# Reshaping a nanobody against a MoaD/ThiS family protein

The target, a MoaD/ThiS family protein from Betaproteobacteria: MTINVRMILQPPLDSLANNSEYEQEIGNNCTVYGALRDICESYPRLREQLFQGEGLSPFIHIFLNGDLIPSERCKDKHLAEQDELCLLTAIRGG

The starting nanobody: QVQLQESGGGLVQPGGSLRLSCAASGSDGPIKYVGWYRQAPGKQREPVAISYADGTTQYAEPVKGRFTISRDNAQNKVYLQMNSLKPEDTAVYYCWLTAGGVRRLSWGQGTQVTVSS

This is the structural model for those sequences.
């Protein structure tokens, strides 16, 4: 079965895709990591910002329904119907 | 649904100071994450300062030691104190935040800061 989730790309990430906001139909076992990989298949420049190899970039904040999700938790955090993922560039560490 | 209004921008000479304010309304819960971003002409919007839910702060390298983010939770306001301003700080400054009971990150409309002699 599938669920619908919404992905929101905050500036400047939205400039690397066609829109700032997407509704996606995904499998009901999809993780945050999986959803991010899926959208990036259509947007190579967005992928370059979100991923370093197969891992998520540490320079992107990922908010799930307003809560910050650490990148190391994204492969085991599952999405639910009508979840909202919000992506925001992070400050590079010193 | 949270509404944000930035203020405090203006024209200032190099070396000067400005204090930006961001007033939040429409939230039933406390402010959780808050930050300031800026966008200079012809450039991409970039992070400047972030205050995390646990109270820690982080600053972009070009502004470390010069800028300070702070909050007044009783008044639902967020501030950015900008000292020792430089021409390269010229930009539109945007605040953003998340709050309890609100699923989306909210942005203000921006306030212009111009540093010029």
């Amino acid at each position: 079965m599938t669920i619908n989730v919404r992905m929101i790309l905050q500036p400047p990430l939205d400039s690397l895709a066609n829109n700032s906001e997407y509704e996606q139909e995904i499998g009901n076992n999809c993780t945050v990591y999986g959803a991010l990989r899926d959208i990036c298949e259509s947007y190579p420049r967005l992928r370059e910002q979100l991923f370093q190899g197969e891992g998520l970039s540490p320079f992107i904040h990922i908010f799930l329904n307003g809560d910050l999700i650490p990148s190391e938790r994204c492969k085991d955090k599952h999405l639910a119907e009508q979840d909202e993922l919000c992506l925001l560039t992070a400050i590079r560490g010193g | 649904q949270v509404q944000l209004q930035e203020s405090g921008g203006g024209l200032v000479q190099p070396g000067g100071s400005l204090r930006l304010s961001c007033a939040a309304s429409g939230s039933d819960g406390p402010i959780k994450y808050v930050g300031w971003y800026r966008q200079a002409p012809g450039k991409q919007r970039e992070p400047v300062a972030i205050s995390y839910a646990d109270g820690t702060t982080q600053y972009a390298e070009p502004v470390k030691g010069r800028f300070t983010i702070s909050r007044d939770n009783a008044q639902n306001k967020v501030y950015l104190q900008m000292n020792s301003l430089k021409p390269e700080d010229t930009a539109v400054y945007y605040c953003w935040l998340t709050a309890g009971g609100v699923r989306r990150l909210s942005w203000g409309q921006g306030t212009q800061v111009t540093v010029s002699s």

The site spans target strands bearing Ile8, His61, Phe63 and Leu88, plus loops around Pro11, Gly66 and Ile91. Numbering runs sequentially along each chain. Substituted residues belong to the binder, and their contact partners to the target. All structures and outcomes here come from prediction rather than measurement.

## Step 1: p.Tyr33Gln, p.Tyr52Phe

Tyr33 (CDR1) rests against target Phe63 and Leu68, and Tyr52 (CDR2) against His61 and Leu68. Is this version a better binder?

Result: No, it is predicted to be poorer. Phe52 keeps its contacts, but Gln33 only grazes its partners, and binder Gln58 loses a hydrogen bond. This greasy patch may need a ring.

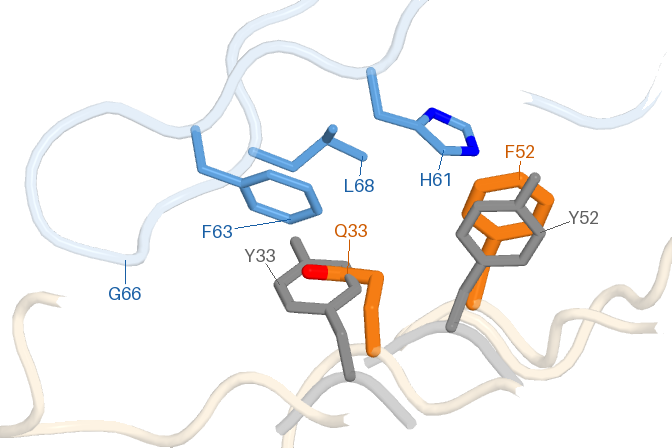
p.Tyr33Gln and p.Tyr52Phe (old side chains gray, new orange) beside target His61, Phe63 and Leu68 (blue). Throughout, dashed lines are the polar contacts of just the one model drawn; a bond that most other predictions lack is treated as absent in the text.

## Step 2: p.Thr56Ser, p.Val102Ile

Thr56 (CDR2) has no steady partner; Val102 (CDR3) grazes target Asn65 and Gly66. Where does this variant stand?

Result: Ahead in the prediction, becoming the current lead. Neither substitution adds contacts, though binder Tyr33 trades Leu68 for His61 and Leu88. The cause is unclear.

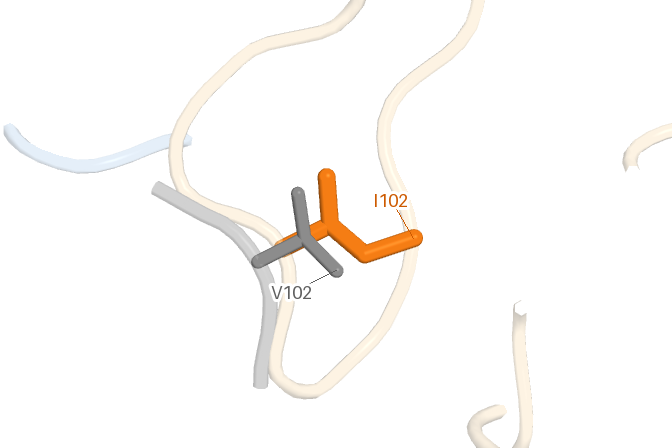
p.Val102Ile, with no target residue close enough to draw.

## Step 3: p.Tyr52Ser, p.Tyr59Gly

Tyr52 now hydrogen-bonds to target His61 and packs against Leu68; Tyr59 (CDR2) brushes Ile91. Is binding better?

Result: Predicted binding is far worse, with no reliable pose. Removing two rings may strip packing and loosen CDR2.

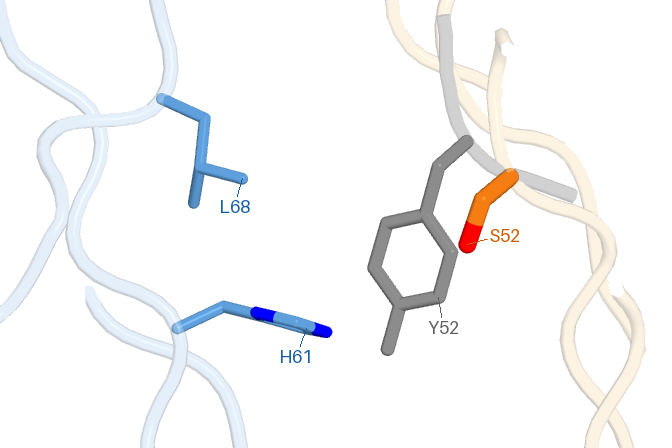
p.Tyr52Ser beside target His61 and Leu68.

## Step 4: p.Tyr33Met, p.Ile50Val, p.Arg103Asn

Tyr33 covers target His61, Phe63 and Leu88; Ile50 (CDR2) meets Ile91; Arg103 (CDR3) touches Asn65 and hydrogen-bonds to Gln82's backbone. Does this beat the current lead?

Result: No, it is modelled as poorer. Val50 keeps Ile91, but Met33 drops Leu88 and Asn103 drops Gln82, perhaps outweighing gains elsewhere in CDR3.

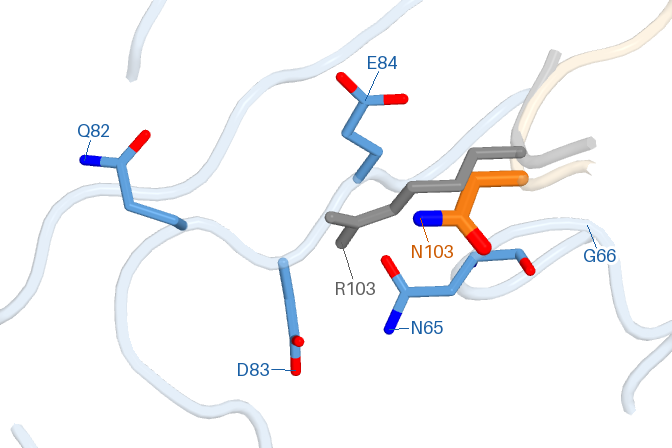
p.Arg103Asn near target Asn65, Gly66 and Gln82.

## Step 5: p.Ile102Leu, p.Arg104Met

Ile102 skims target Asn65 and Gly66. Arg104 (CDR3) lies against Ile8 and salt-bridges Glu21, near the like-charged Arg6. Where does this variant stand?

Result: Far behind in the prediction. Leu102 still only skims, while uncharged Met104 keeps just Ile8. Losing Glu21 may contribute.

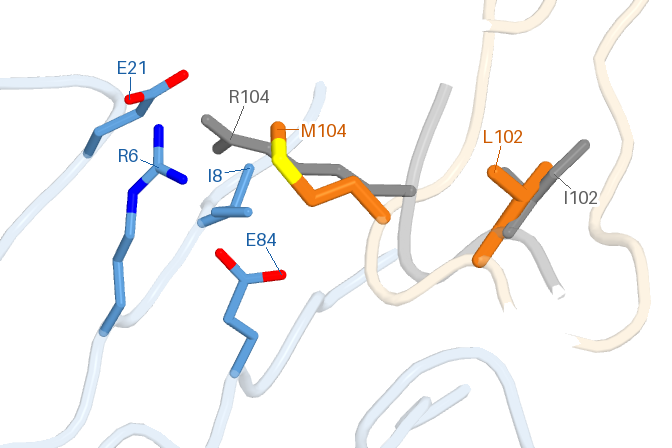
p.Arg104Met and p.Ile102Leu with target Arg6, Ile8, Glu21 and Glu84.

## Step 6: p.Thr98Ser, p.Arg104Tyr

Thr98 (CDR3) contacts target Phe63 and Gly66; Arg104 spans Ile8 and Glu21. Does binding improve?

Result: Predicted binding is about unchanged, so the current lead stays. Ser98 hydrogen-bonds to Gly66's backbone, and Tyr104 packs against Ile8 and Glu21. Together with relief from Arg6 repulsion, that may offset the lost salt bridge.

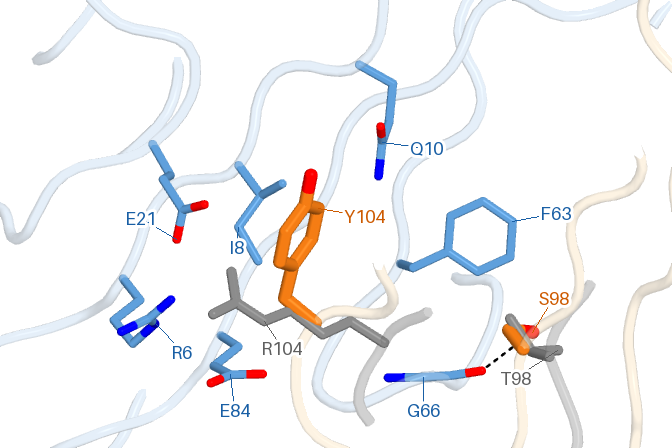
p.Arg104Tyr and p.Thr98Ser with target Ile8, Glu21, Phe63 and Gly66.

## Step 7: p.Gly100Ser, p.Arg103Glu, p.Leu105Pro

In CDR3, Gly100 has no steady partner, Arg103 reaches target Asn65 and Gln82, and Leu105 grazes Gln10. Is this a better binder?

Result: Yes, by prediction, and all three substitutions carry forward. Glu103 packs against Asn65 and Gly66, and binder Arg104 regains a salt bridge to Glu84. Ser100 and Pro105 lack steady contacts but might stiffen the loop.

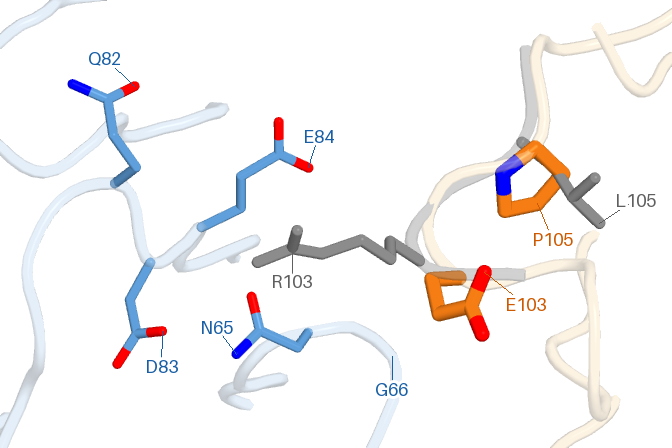
p.Arg103Glu and p.Leu105Pro near target Asn65, Gly66 and Glu84.

## Step 8: p.Tyr52Asn, p.Tyr59Arg, p.Arg104His

Tyr52 holds target His61 and Leu68, Tyr59 brushes Ile91, and Arg104 bridges Glu21 and Glu84. How does this variant compare?

Result: It is computed to be far behind, and the pose shifts. Asn52 loses contact, Arg59 stays marginal, and His104 swaps two salt bridges for a hydrogen bond to Glu84. Both losses probably matter.

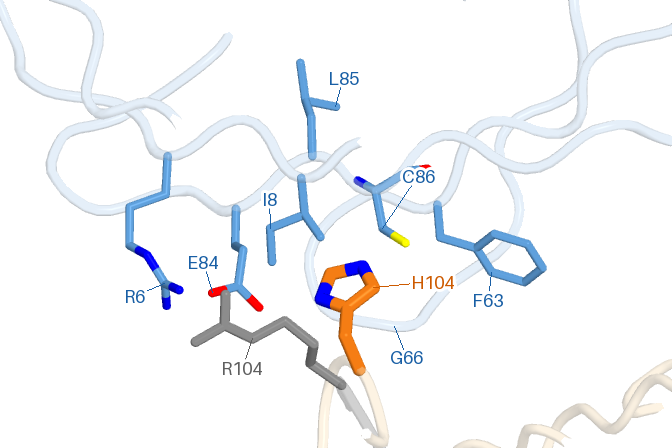
p.Arg104His beside target Arg6, Ile8 and Glu84.

## Step 9: p.Tyr33Phe, p.Tyr52Gly, p.Tyr59His

Tyr33 and Tyr52 share target His61, while Tyr59 sits at Ile91's edge. Is binding better?

Result: Predicted binding is much worse. Phe33 loses Leu88, Gly52 has no steady partner, and His59 remains peripheral. Deleting the side chain at 52 likely leaves a gap.

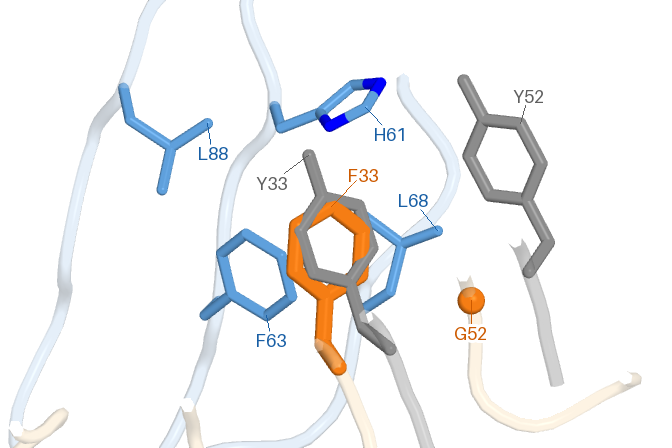
p.Tyr33Phe and p.Tyr52Gly with target His61, Phe63, Leu68 and Leu88.

## Step 10: p.Tyr33Arg, p.Tyr52Thr, p.Thr98Leu

The two tyrosines cover target His61, Phe63, Leu68 and Leu88; Thr98 touches Phe63 and hydrogen-bonds to Gly66's backbone. Is this version better?

Result: No, it is predicted to be far poorer, with no dependable pose. A charge and a short side chain probably suit this largely hydrophobic patch badly.

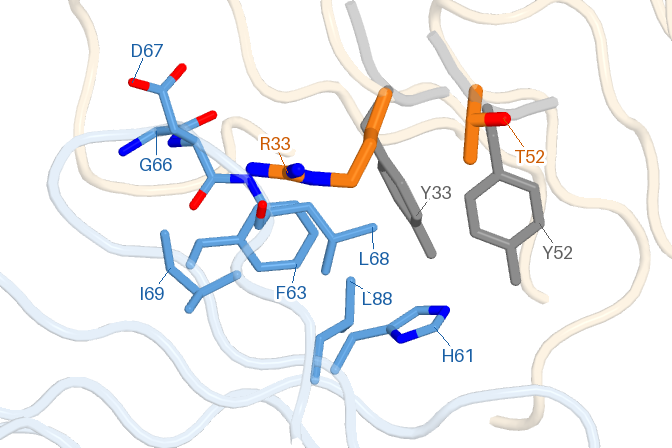
p.Tyr33Arg and p.Tyr52Thr, overlaid on the earlier pose, near target His61, Phe63 and Leu68.

## Step 11: p.Tyr52Leu, p.Trp96Leu, p.Arg104Tyr

Tyr52 meets target His61 and Leu68; Trp96 (CDR3) spans Gln10, Phe63, Cys86 and Leu88; Arg104 pairs with both glutamates. Where does this variant land?

Result: Far behind in the prediction. Leu52 hardly reaches its partners, Leu96 keeps only Leu88, and Tyr104 contacts Ile8 and Cys86. Since step 6 tolerated Tyr104, suspicion falls on the leucines, which cover less than rings.

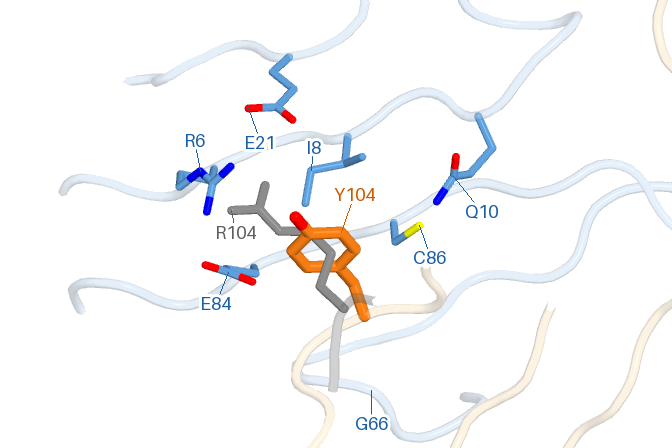
p.Arg104Tyr beside target Ile8, Glu21, Glu84 and Cys86.

## Step 12: p.Tyr33Glu, p.Tyr59Phe, p.Arg104Phe

Tyr33 lies over target His61, Phe63 and Leu88, Tyr59 brushes Ile91, and Arg104 holds its salt bridges. Does binding improve?

Result: No, predicted binding worsens. Glu33 touches Phe63 and Leu68, and Phe59 stays marginal. Phe104 packs broadly, perhaps not enough to repay the lost bridges and a charge against hydrophobic residues.

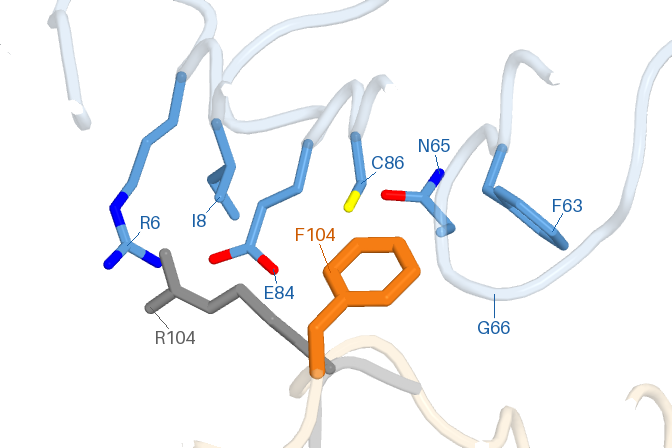
p.Arg104Phe among target Ile8, Phe63, Asn65 and Cys86.

## Step 13: p.Thr98Ser, p.Ala99Met, p.Glu103Arg

Thr98 contacts target Phe63 and Gly66, Ala99 (CDR3) has no steady partner, and Glu103 rests against Asn65 and Gly66. Is this a better binder?

Result: Yes, by prediction, and it becomes the current lead. Ser98 and Met99 make little contact, but the restored Arg103 hydrogen-bonds to Asn65 and the backbones of Gly66 and Gln82. Binder Tyr33 adds a hydrogen bond to His61. This network plausibly helps, though no substitution is tested alone.

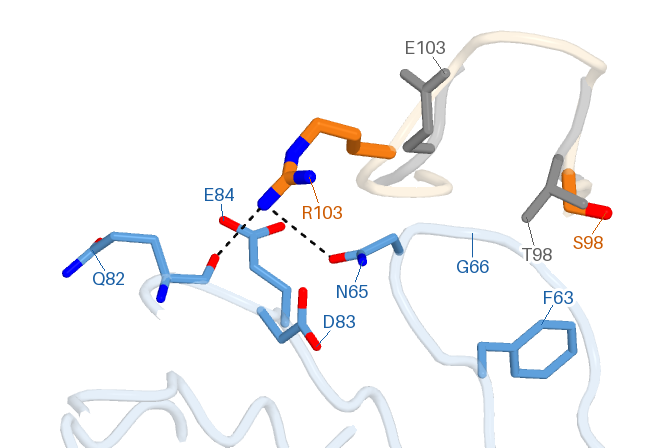
p.Glu103Arg and p.Thr98Ser with target Phe63, Asn65, Gly66 and Gln82.

## Step 14: p.Arg103Pro, p.Pro105Leu

Arg103 makes those hydrogen bonds, and Pro105 now touches target Gly66. Where does this variant stand?

Result: Far behind, as modelled. Pro103 keeps only the Gly66 hydrogen bond. Leu105 reaches Phe63 and Leu88, but binder Tyr33 loses His61 and Leu88. Moving the proline may reshape CDR3 unfavorably.

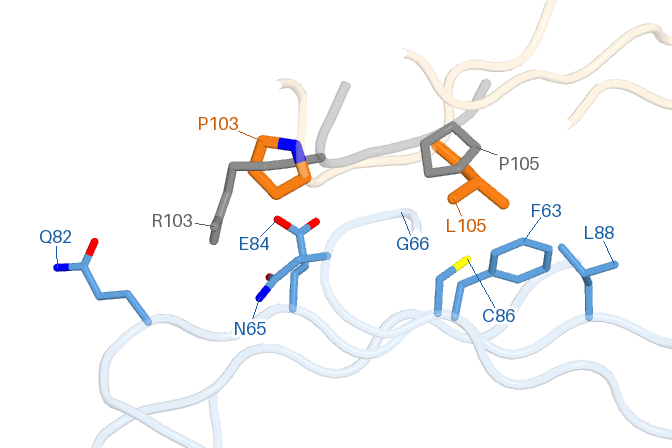
p.Arg103Pro and p.Pro105Leu with target Phe63, Asn65, Gln82 and Leu88.

## Step 15: p.Tyr33His, p.Ser98Arg, p.Arg104Lys

Tyr33 covers target His61, Phe63, Leu68 and Leu88; Ser98 grazes Phe63 and Gly66; Arg104 bridges the glutamates. Is binding better?

Result: Predicted binding is far worse, and the pose is uncertain. Arg98 might crowd the interface, but the culprit is unresolved.

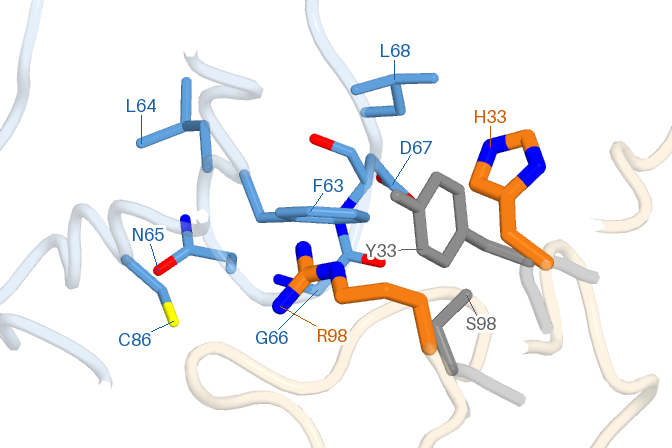
p.Tyr33His and p.Ser98Arg, overlaid on the earlier pose, near target Phe63, Gly66 and Leu68.

## Step 16: p.Ile102Pro, p.Arg103Ser, p.Pro105Val

Ile102, Arg103 and Pro105 line the target's Asn65–Gly66 loop. Does this version beat the current lead?

Result: No, it is predicted to be much poorer. None of the replacements keeps steady contact, suggesting this stretch peels away, although binder Ser98 and Ser100 gain hydrogen bonds.

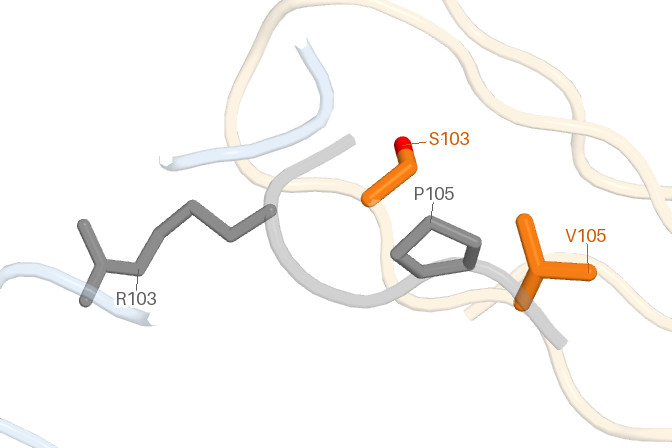
p.Arg103Ser and p.Pro105Val, with the old binder overlaid on the new pose and no target residue close enough to draw.

## Step 17: p.Gln58Tyr, p.Arg104Trp, p.Pro105Gln

Gln58 (CDR2) hydrogen-bonds to target Ile91's backbone, Arg104 pairs with Glu21 and Glu84, and Pro105 touches Gly66. How does this variant compare?

Result: It is computed to be far behind, with no trustworthy pose. Bulky rings may disrupt two polar anchors at once.

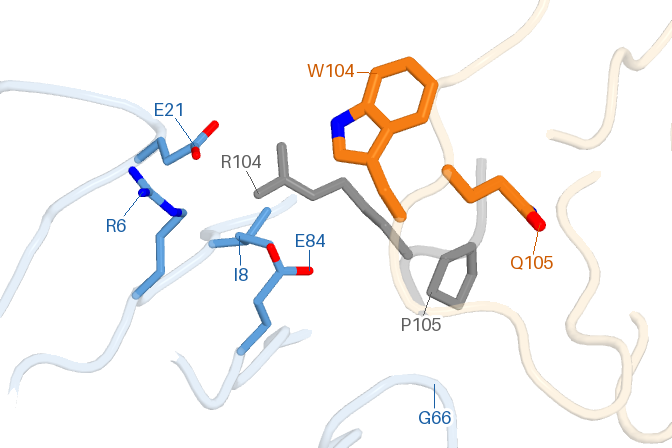
p.Arg104Trp and p.Pro105Gln, overlaid on the earlier pose, near target Ile8, Glu21 and Glu84.

## Step 18: p.Tyr33Trp, p.Arg103Asn

Tyr33 hydrogen-bonds to target His61 amid its packing contacts; Arg103 reaches Asn65, Gly66 and Gln82. Does binding improve?

Result: No, predicted binding is worse. Trp33 loses Leu68 and the His61 hydrogen bond, and Asn103 loses the bonds to Asn65 and Gln82. Tyrosine's hydroxyl and arginine's reach may both be missed.

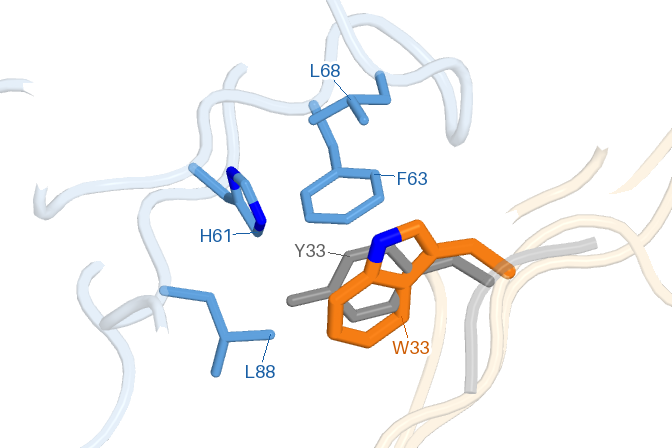
p.Tyr33Trp beside target His61, Phe63, Leu68 and Leu88.

## What this target wants

The best design, from step 13, is: QVQLQESGGGLVQPGGSLRLSCAASGSDGPIKYVGWYRQAPGKQREPVAISYADGSTQYAEPVKGRFTISRDNAQNKVYLQMNSLKPEDTAVYYCWLSMSGIRRPSWGQGTQVTVSS

It carries p.Thr56Ser, p.Thr98Ser, p.Ala99Met, p.Gly100Ser, p.Val102Ile and p.Leu105Pro, and is predicted to bind far better than the start, with a confidently modelled interface.

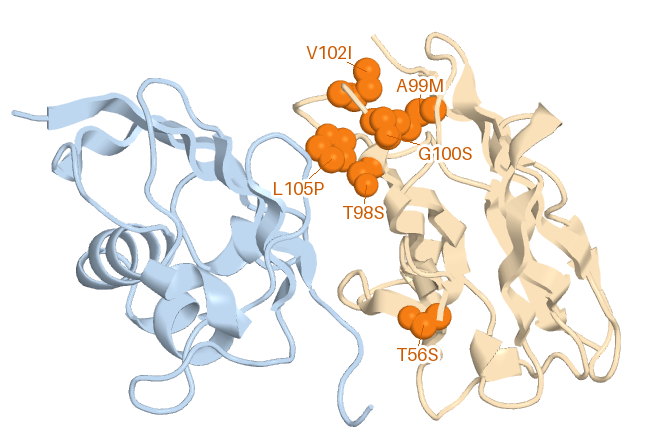
The final complex, target pale blue and binder pale orange, with changed side chains as orange spheres.

The predictions favor binder tyrosines at 33 and 52, hydrogen-bonding to target His61 and packing on its hydrophobic neighbors, with Trp96 over Phe63 and Leu88. They favor Arg103 along the Asn65 loop and Arg104 between Glu21 and Glu84, although Glu103 and Tyr104 were each tolerated in one combination.

Binder Lys32 pairs with target Asp67, Ile50 and Gln58 hold Ile91, and framework Tyr37, Gln44, Arg45, Pro47 and Trp107 complete the surface.

The predictions argue against replacing either tyrosine, shrinking Trp96 or moving the CDR3 proline, though every such change came with others. The retained substitutions make little direct contact, so the favored approach is to keep the anchors and adjust the loops around them.